The nanobody covered a patch of helices and loops on an Mrr restriction endonuclease-like protein from Streptomycetaceae, a surface where nonpolar side chains lay among charged ones. All structures and binding outcomes here were predictions, with no measurements behind them.

Target sequence: MSDDEEYLEKSPAAARMGKAAEYLVAASCILATGGELNVSTSLVDDEGVDLVFHRRGSSTTLAVQVKARMSTGTQVQQGKLMAFVRSQTFQPRSDLDMLFVAVDVERGAIMTAWLIPSATFEAMVTEPNSRGRYRFSASMKPDSKDRWTPFRLTAAELPGRVLDRLAEL

Starting nanobody, numbered sequentially along the chain: QVQLVESGGGLVQPGGSLRLSCAASRSIDSNYVAGWYRQAPGKERESVASHAYESDPQYADSVKGRFTISRDNAKNTVYLQMNSLKPEDTAVYYCTTVNRFKSSRSWGQGTQVTVSS

The two are predicted to dock like this:
């Protein structure tokens, strides 16, 4: 059995690393925008919304579900991010985006991200696997193309894309 | 909003073919994911085919090799070519589009396909 990223998300260690990735995303967005972006989290862990972004002085929000994978994982070492989304709890809406992020554990930095409107994610997956999960699989290699490449971002591009999404809401 | 109208459904014998069409009210070019879903009586709606402009189409396992999704951008139309039809393909078929970079999805009203002797 490979180092199944799905399984690793269920361990205490994987949960801590996933939460750290969320903080990294939040901090990078706040710092890169000079505080124009602000970020909230839920007091109650529900429905898979990990971060809520807004612009300073605006009531418009963008909810984000984060799926993080670490540079210590086999797939990331091969230049690929693979993650799963539970179909039973996935409910696309106009103010919800999926964020897949690969994290360099040694540097504490975002390597590659994909920010995808939830309705687009729903439209681009076909059916869940036998365990009720949609599979996300995308190349991190800069010169590659796959169906997710239009959403692929460097760490530097991510905060601006969040601002763009907020502006569209 | 994109408005979508399906046509081409009907009654066909097993082993037959049908081509569904989905006319869109505006351009559905590279910014849109096009898709087909179906819903049989008493069952949940399921994805059949989807196509994002720069990539190969994706299909449900139950229809691979028999169905082909395609587009004609000059006519703002999405097609589903259905070959080797089986009774289990009987359903209402819905066309859908999503702007890839926004959270807007449009659905057609559906067209009935019945595969029966």
């Amino acid at each position: 059995m490979s180092d199944d990223e799905e399984y690793l998300e269920k361990s205490p260690a994987a949960a801590r690393m996933g939460k750290a990735a969320e903080y990294l995303v939040a901090a990078s967005c706040i710092l890169a925008t000079g505080g124009e972006l602000n970020v909230s989290t839920s007091l109650v862990d529900d429905e898979g919304v990990d971060l809520v972004f807004h612009r300073r002085g605006s009531s418009t929000t963008l909810a984000v579900q984060v799926k993080a994978r670490m540079s210590t994982g086999t797939q990331v070492q091969q230049g690929k991010l693979m993650a799963f989304v539970r179909s039973q709890t996935f409910q696309p809406r106009s103010d919800l985006d999926m964020l897949f992020v690969a994290v360099d554990v040694e540097r504490g930095a975002i390597m590659t991200a994909w920010l995808i409107p939830s309705a687009t994610f729903e439209a681009m997956v076909t059916e869940p696997n036998s365990r009720g999960r949609y599979r996300f699989s995308a190349s991190m290699k800069p010169d590659s193309k796959d169906r997710w490449t239009p959403f692929r971002l460097t760490a530097a591009e991510l905060p601006g894309r969040v601002l763009d999404r907020l502006a569209e809401l | 909003q994109v408005q979508l109208v399906e046509s081409g459904g009907g009654l066909v014998q097993p082993g037959g073919s049908l081509r569904l069409s989905c006319a869109a009210s505006r351009s559905i070019d590279s910014n849109y994911v096009a898709g087909w879903y179906r819903q049989a009586p008493g069952k949940e709606r399921e994805s059949v085919a989807s196509h994002a402009y720069e990539s190969d189409p994706q299909y449900a396992d139950s229809v691979k090799g028999r169905f082909t999704i395609s587009r004609d951008n000059a006519k703002n139309t999405v097609y589903l070519q259905m070959n080797s039809l089986k009774p289990e393909d009987t359903a209402v078929y819905y066309c859908t589009t999503v702007n890839r970079f926004k959270s807007s999805r449009s659905w057609g009203q559906g067209t009935q396909v019945t595969v029966s002797s």

At the start, binder V33 in CDR1 and V98 in CDR3 rested on the target helix spanning A119 to M124, and binder R105 formed a salt bridge with target E122. CDR3 residues R100 and F101 reached target P150 and F151, CDR2 met target R147, and the framework lay against target T126 and E127.

The Q58D mutant, in CDR2, was predicted to leave the binder less able to bind the target. The glutamine had rested against target R147. An aspartate might have paired with that arginine, but the mutant gave no reliable bound arrangement to interpret. The starting design remained the running best.

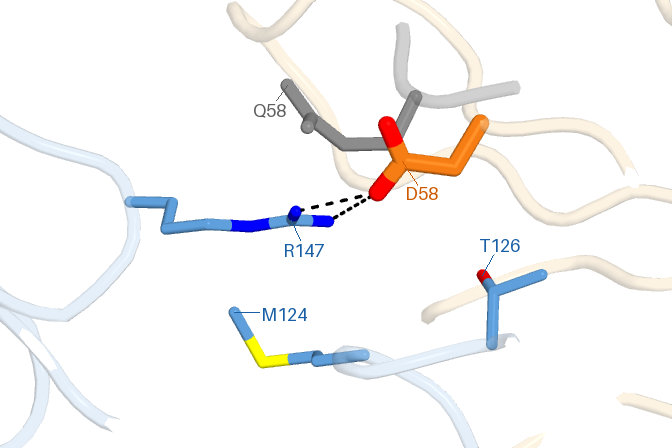
Q58D beside target M124, T126 and R147, with the old side chain in gray, the new one in orange and target residues in blue. Throughout, dashed lines are the polar contacts of just the one model drawn; a bond that most other predictions lack is treated as absent in the text.

S55F, also in CDR2, appeared to improve predicted binding. The serine had touched only target R147, whereas the phenylalanine spread across target D146, R147 and P150. The broad ring probably buried surface that a small polar side chain could not reach. S55F was carried forward.

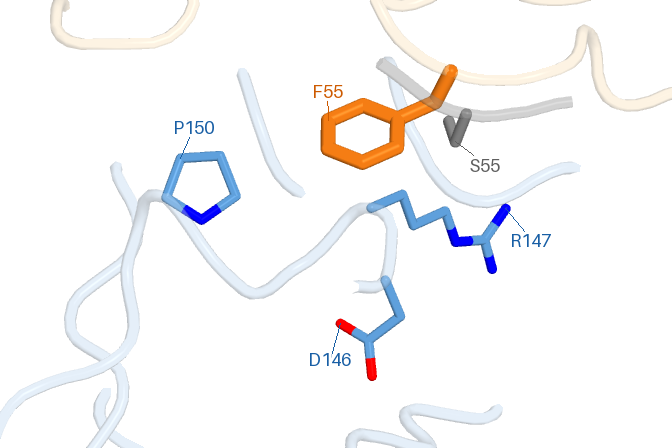
S55F with target D146, R147 and P150.

Once R100M was made in CDR3, the binder was predicted to grip the target far more tightly than the running best did. Methionine kept the backbone hydrogen bond to target T120 and the packing against T120 and F151, and added target P150. A flexible, uncharged chain seemed to suit this largely nonpolar spot better than arginine.

Elsewhere, binder S50 gained a hydrogen bond to the target A123 backbone, and binder K102 reached target E168. Binder Y37 lost its bond to the target E122 backbone, while binder E46 no longer sat near the like charge of target E127. R100M was kept.

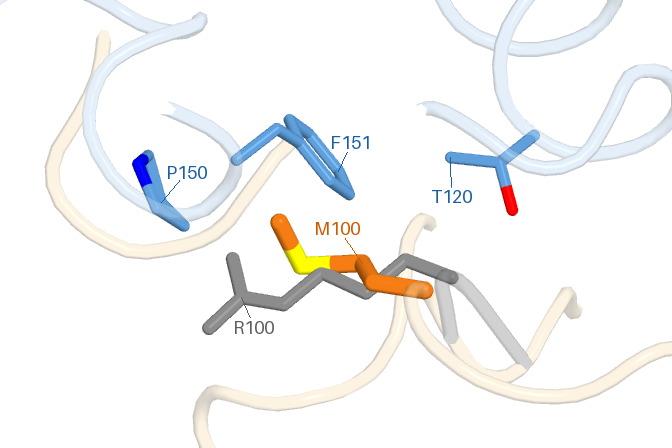
R100M with target T120, P150 and F151.

Q58D, combined with F101L and K102R in CDR3, appeared severely detrimental to computed binding. The original residues had contacted target R147, the P150 and F151 pair, and E168, respectively. The mutant could not be placed on the target with confidence, so no single mutation could be blamed, and the set was dropped.

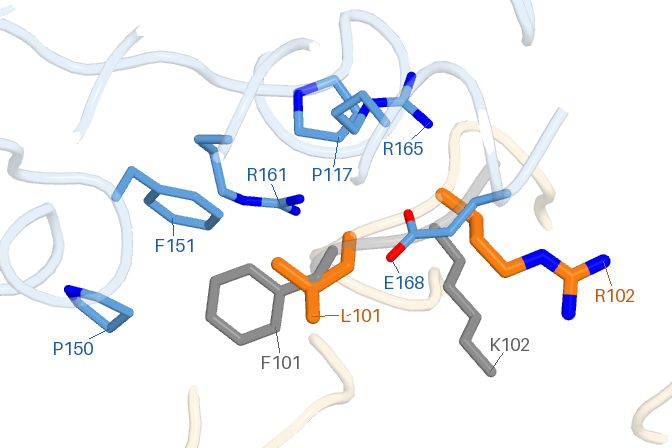
F101L and K102R with target P150, F151, R161, R165 and E168.

With A34V in CDR1 and F101L and S103G in CDR3, modelled engagement with the target likely intensified. Leucine gave up the phenylalanine's contact with target P150, stayed on F151 and gained a backbone hydrogen bond to target R161. Glycine lost the serine's hydrogen bonds to target S94 and R165 and only grazed target P117, A119 and T120. Position 34 made no lasting contact in either form.

Binder Q58 also gained a hydrogen bond to target R147, though binder F55, M100 and K102 each lost some packing. The smaller residues may have let CDR3 settle differently, but their effects could not be separated. All three mutations were carried forward.

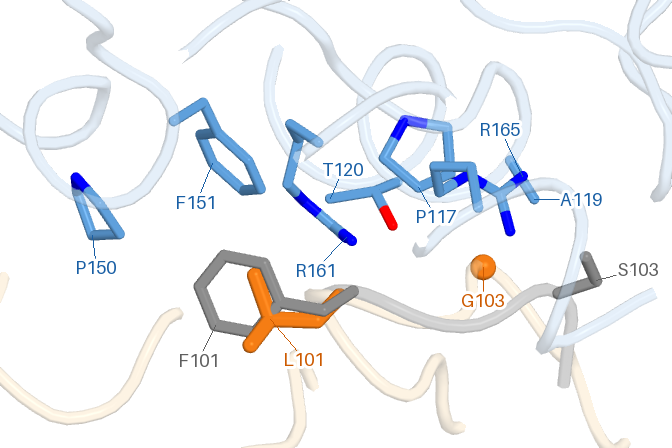
F101L and S103G with target P117, A119, T120, F151, R161 and R165.

The K102R mutant was expected to bind about as tightly as the running best. Lysine had only brushed target P117, R165 and E168, while arginine settled against E168. The swap preserved the positive charge, and the firmer contact apparently added little. It was not kept.

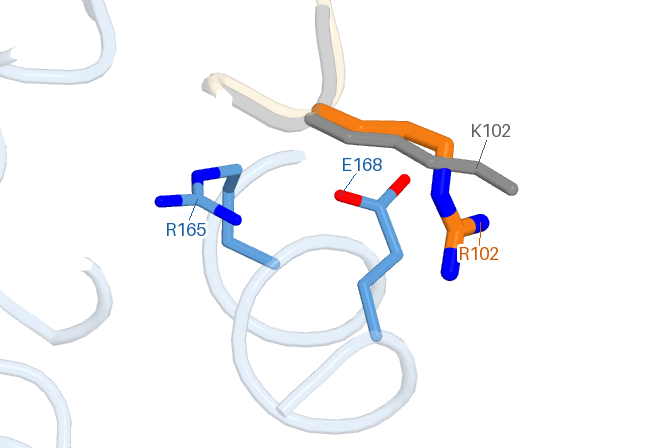
K102R with target R165 and E168.

S50L and Y59R in CDR2, together with L101P, were predicted to leave the binder less able to bind. Leucine at 50 leaned on target A123 but could not make the serine's hydrogen bonds to the A123 backbone and target T126. Arginine at 59 lost the tyrosine's faint contact with target T126 and E127. Proline kept the backbone bond to target R161 but left F151. Although binder Q58 and M100 gained contacts with target M124, the lost bonds and aromatic contact plausibly mattered more. The set was discarded.

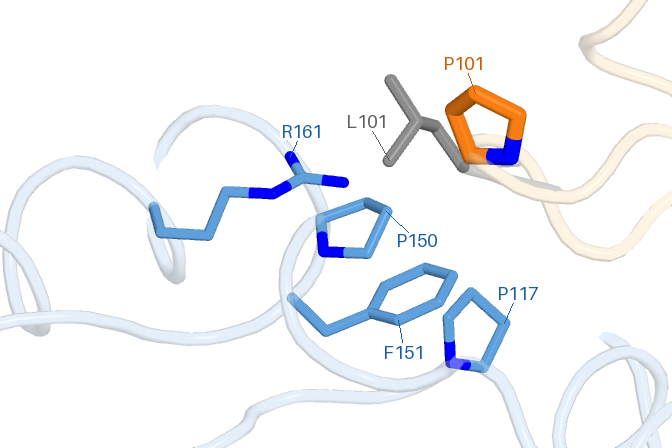
L101P with target P117, P150, F151 and R161.

F55Y, L101P and G103S together appeared to impair predicted binding greatly. Before the change, binder F55 had covered target D146 and R147, binder L101 had engaged target F151 and R161, and the glycine had skimmed the target around A119. No dependable complex emerged afterwards. Proline and the loss of glycine could both have restricted CDR3, but there were no contacts to confirm that. The running best stood.

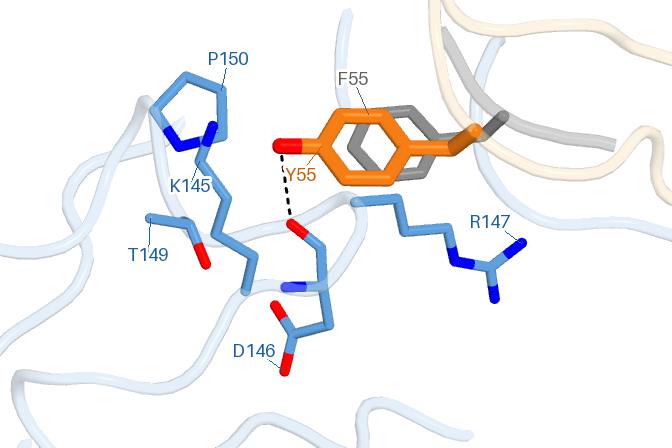
F55Y with target K145, D146, R147 and P150.

With S104T in CDR3, predicted engagement likely remained steady. Neither serine nor threonine held a persistent contact with the target, so the extra methyl group presumably had nothing to bury there. Serine was retained.

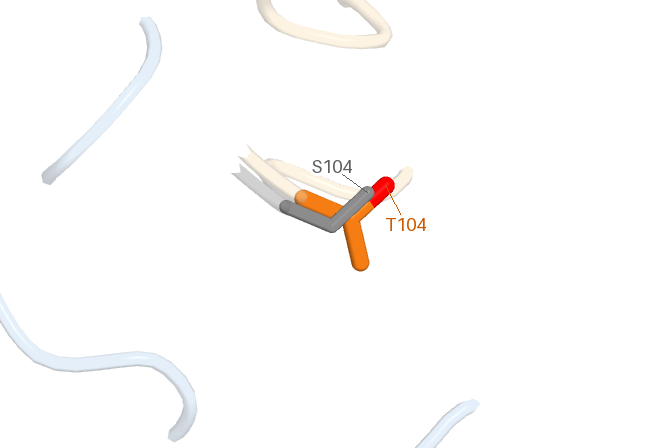
S104T, with no target residue near enough to be drawn.

The R105S mutant, in CDR3, was expected to bind roughly as tightly as the running best. Serine lost the arginine's salt bridge with target E122 and its hydrogen bond to the target A119 backbone, and binder Q58 lost its bond to target R147. The contacts did not explain this tolerance, though salt bridges often gain little over contact with water. The mutation was set aside.

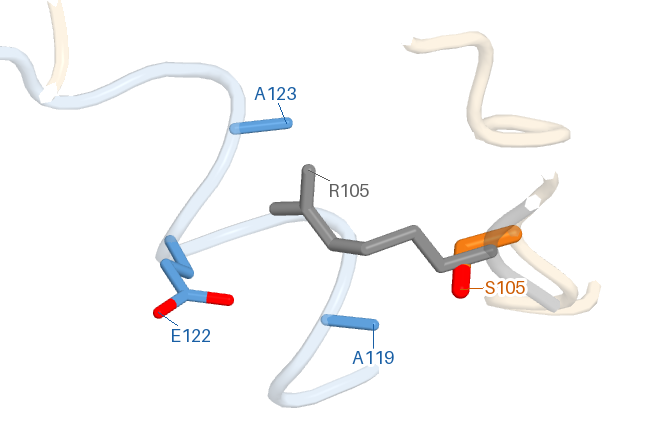
R105S with target A119, E122 and A123.

N99T, K102N and G103Y, all in CDR3, were predicted to leave the binder far less able to bind. Binder N99 had made a backbone hydrogen bond to target T120, while the lysine and glycine had only glancing contacts around target P117. The mutant had no trustworthy placement. A tyrosine may have been too bulky for the glycine's position, but that mutation was never tested alone. None was kept.

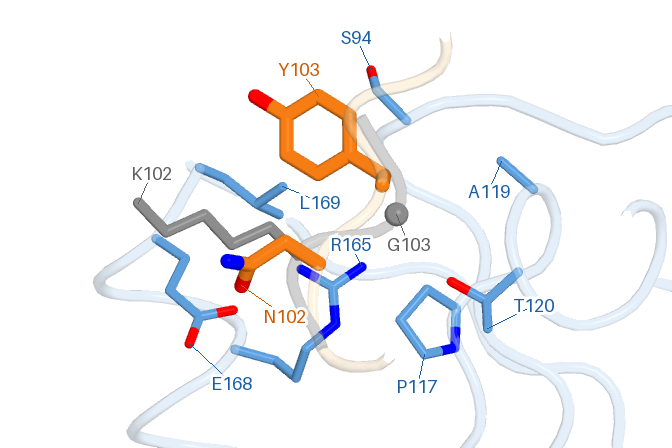
G103Y and K102N with target P117, A119, T120, R165 and E168.

R105Y appeared to have essentially no effect on computed binding. Tyrosine replaced the salt bridge to target E122 with a hydrogen bond and lay against target A119 and A123. Meanwhile, binder V98 lost contact with A119, and binder N99 lost its backbone bond to target T120. As with serine, the result suggested that position 105 did not need a charge. Arginine stayed.

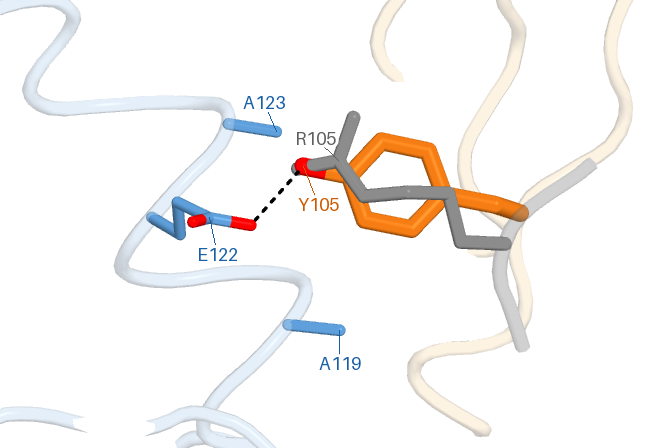
R105Y with target A119, E122 and A123.

Once A52V in CDR2 was made along with Q58D and K102R, the binder was predicted to grip more tightly than the running best did. Alanine had scarcely reached target M124, whereas valine packed against both M124 and R147. Aspartate at 58 traded the glutamine's hydrogen bond and packing at target R147 for the same kinds of contact at target T126. Binder R102 met target E168, and binder M100 gained target M124.

Q58D alone had scored worse in the starting design and K102R alone had been neutral, so better filling by valine was a plausible explanation. However, A52V was not isolated, and the aspartate may have behaved differently among its new neighbours. All three were carried forward.

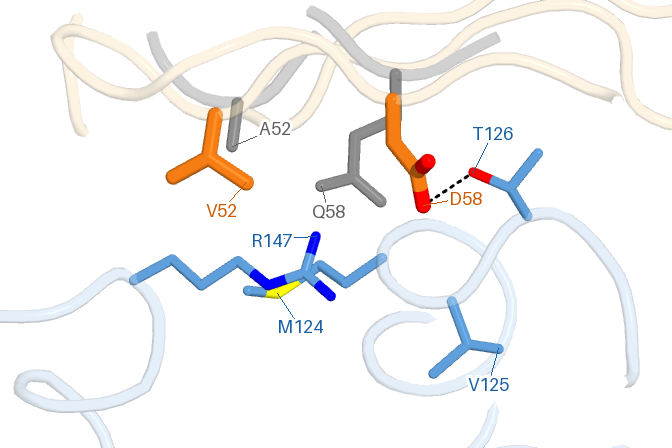
Q58D and A52V with target M124, V125, T126 and R147.

E54G, in CDR2, appeared inconsequential for predicted binding. Glycine removed a salt bridge with target K145, and neighbouring binder F55 lost its contact with that lysine too. This suggested that contacts with K145 contributed little overall. The glutamate was retained.

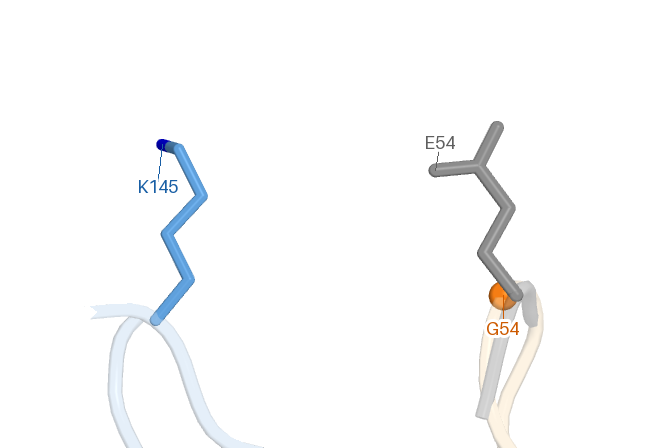
E54G with target K145.

With S50N, modelled engagement likely held steady. The serine had hydrogen-bonded to target T126. Asparagine instead bonded to target R147 and the A123 backbone and packed against target A123 and M124. Binder E54 lost its salt bridge and binder M100 left target M124, so gains and losses may have cancelled. The running best was unchanged.

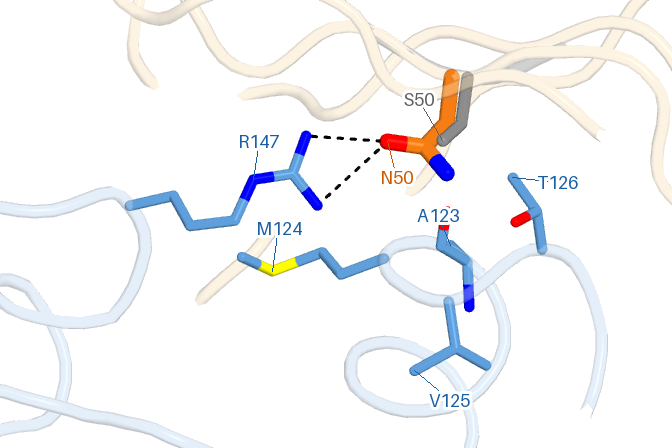
S50N with target A123, M124, T126 and R147.

The mutant carrying L101V, R102W and R105L was expected to bind far more weakly than the running best. Valine lost both the packing against target F151 and the backbone bond to target R161. Tryptophan remained on target E168, and leucine at 105 exchanged the salt bridge with target E122 for contact with A119. Binder M100 also lost its backbone bond to target T120. Since position 105 had tolerated other changes, disruption around binder positions 100 and 101 seemed the likelier cause. The set was dropped.

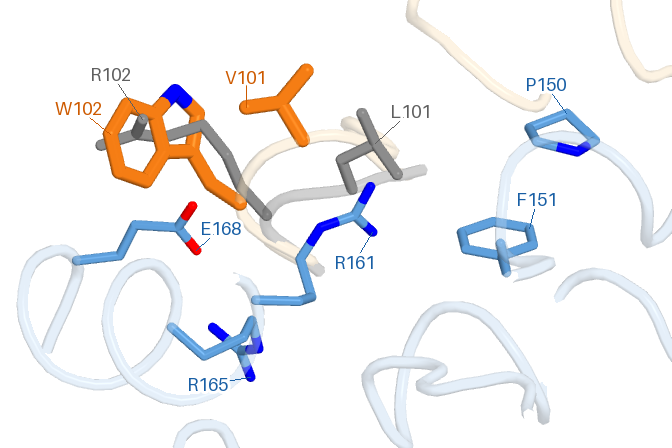
L101V and R102W with target F151, R161, R165 and E168.

V52Q, F55L and R105G were predicted to leave the binder less able to bind the target. Glutamine gained a hydrogen bond to the target R147 backbone but gave up the valine's contact with target M124. Leucine touched only R147, where the phenylalanine had also covered target K145 and D146, and glycine lost the salt bridge to target E122. Thinner nonpolar packing by CDR2 may have accounted for the decline. These mutations were not kept.

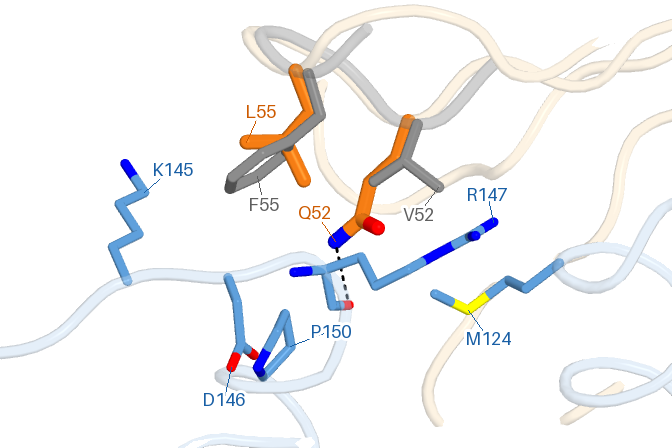
V52Q and F55L with target M124, K145, D146 and R147.

D58E, L101V and R102D together appeared strongly detrimental to predicted binding. Glutamate left target T126 and formed a salt bridge with target R147. Valine kept the backbone bond to target R161 but again lost F151. Aspartate at 102 only grazed target P117, R165 and E168, putting a negative charge near the glutamate on which arginine had rested. Lost packing and charge repulsion may have outweighed the new salt bridge, and the set was discarded.

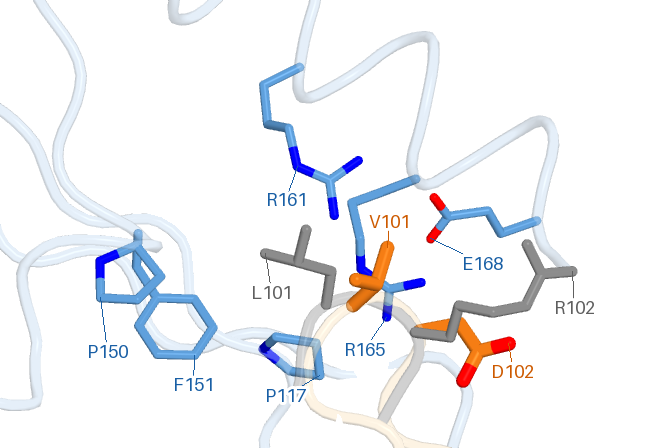
L101V and R102D with target P117, F151, R161, R165 and E168.

The best design overall carried A34V, A52V, S55F, Q58D, R100M, F101L, K102R and S103G. It was predicted to bind far better than the starting nanobody, with a confidently modelled interface.

Final sequence: QVQLVESGGGLVQPGGSLRLSCAASRSIDSNYVVGWYRQAPGKERESVASHVYEFDPDYADSVKGRFTISRDNAKNTVYLQMNSLKPEDTAVYYCTTVNMLRGSRSWGQGTQVTVSS

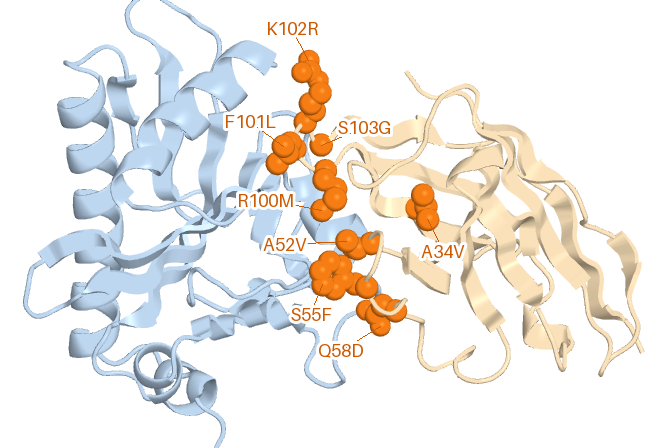
The final complex, with the target in pale blue, the binder in pale orange and side chains that differ from the start as orange spheres.

The predictions favored a binder that laid nonpolar side chains over target T120, A123, M124, P150 and F151. The clearest single preferences were methionine over arginine at binder position 100 and phenylalanine over serine at 55, against the target loop around R147. Binder valines at 33, 52 and 98 extended the packing, while binder M100 and L101 made backbone hydrogen bonds to target T120 and R161. Binder V52, D58, L101 and G103 were favored only within combinations. Position 50 accepted either serine or asparagine as a hydrogen-bonding partner, position 102 accepted either lysine or arginine near target E168, and the salt bridges from binder 54 and 105 were each dispensable.

The predictions disfavored combinations that put valine or proline at binder 101, leucine at 50, tyrosine at 103 or an acid at 102, or that thinned the packing at 52 and 55, although none of these was isolated. Across the series, they favored preserving nonpolar packing and the CDR3 backbone bonds over adding charge pairs.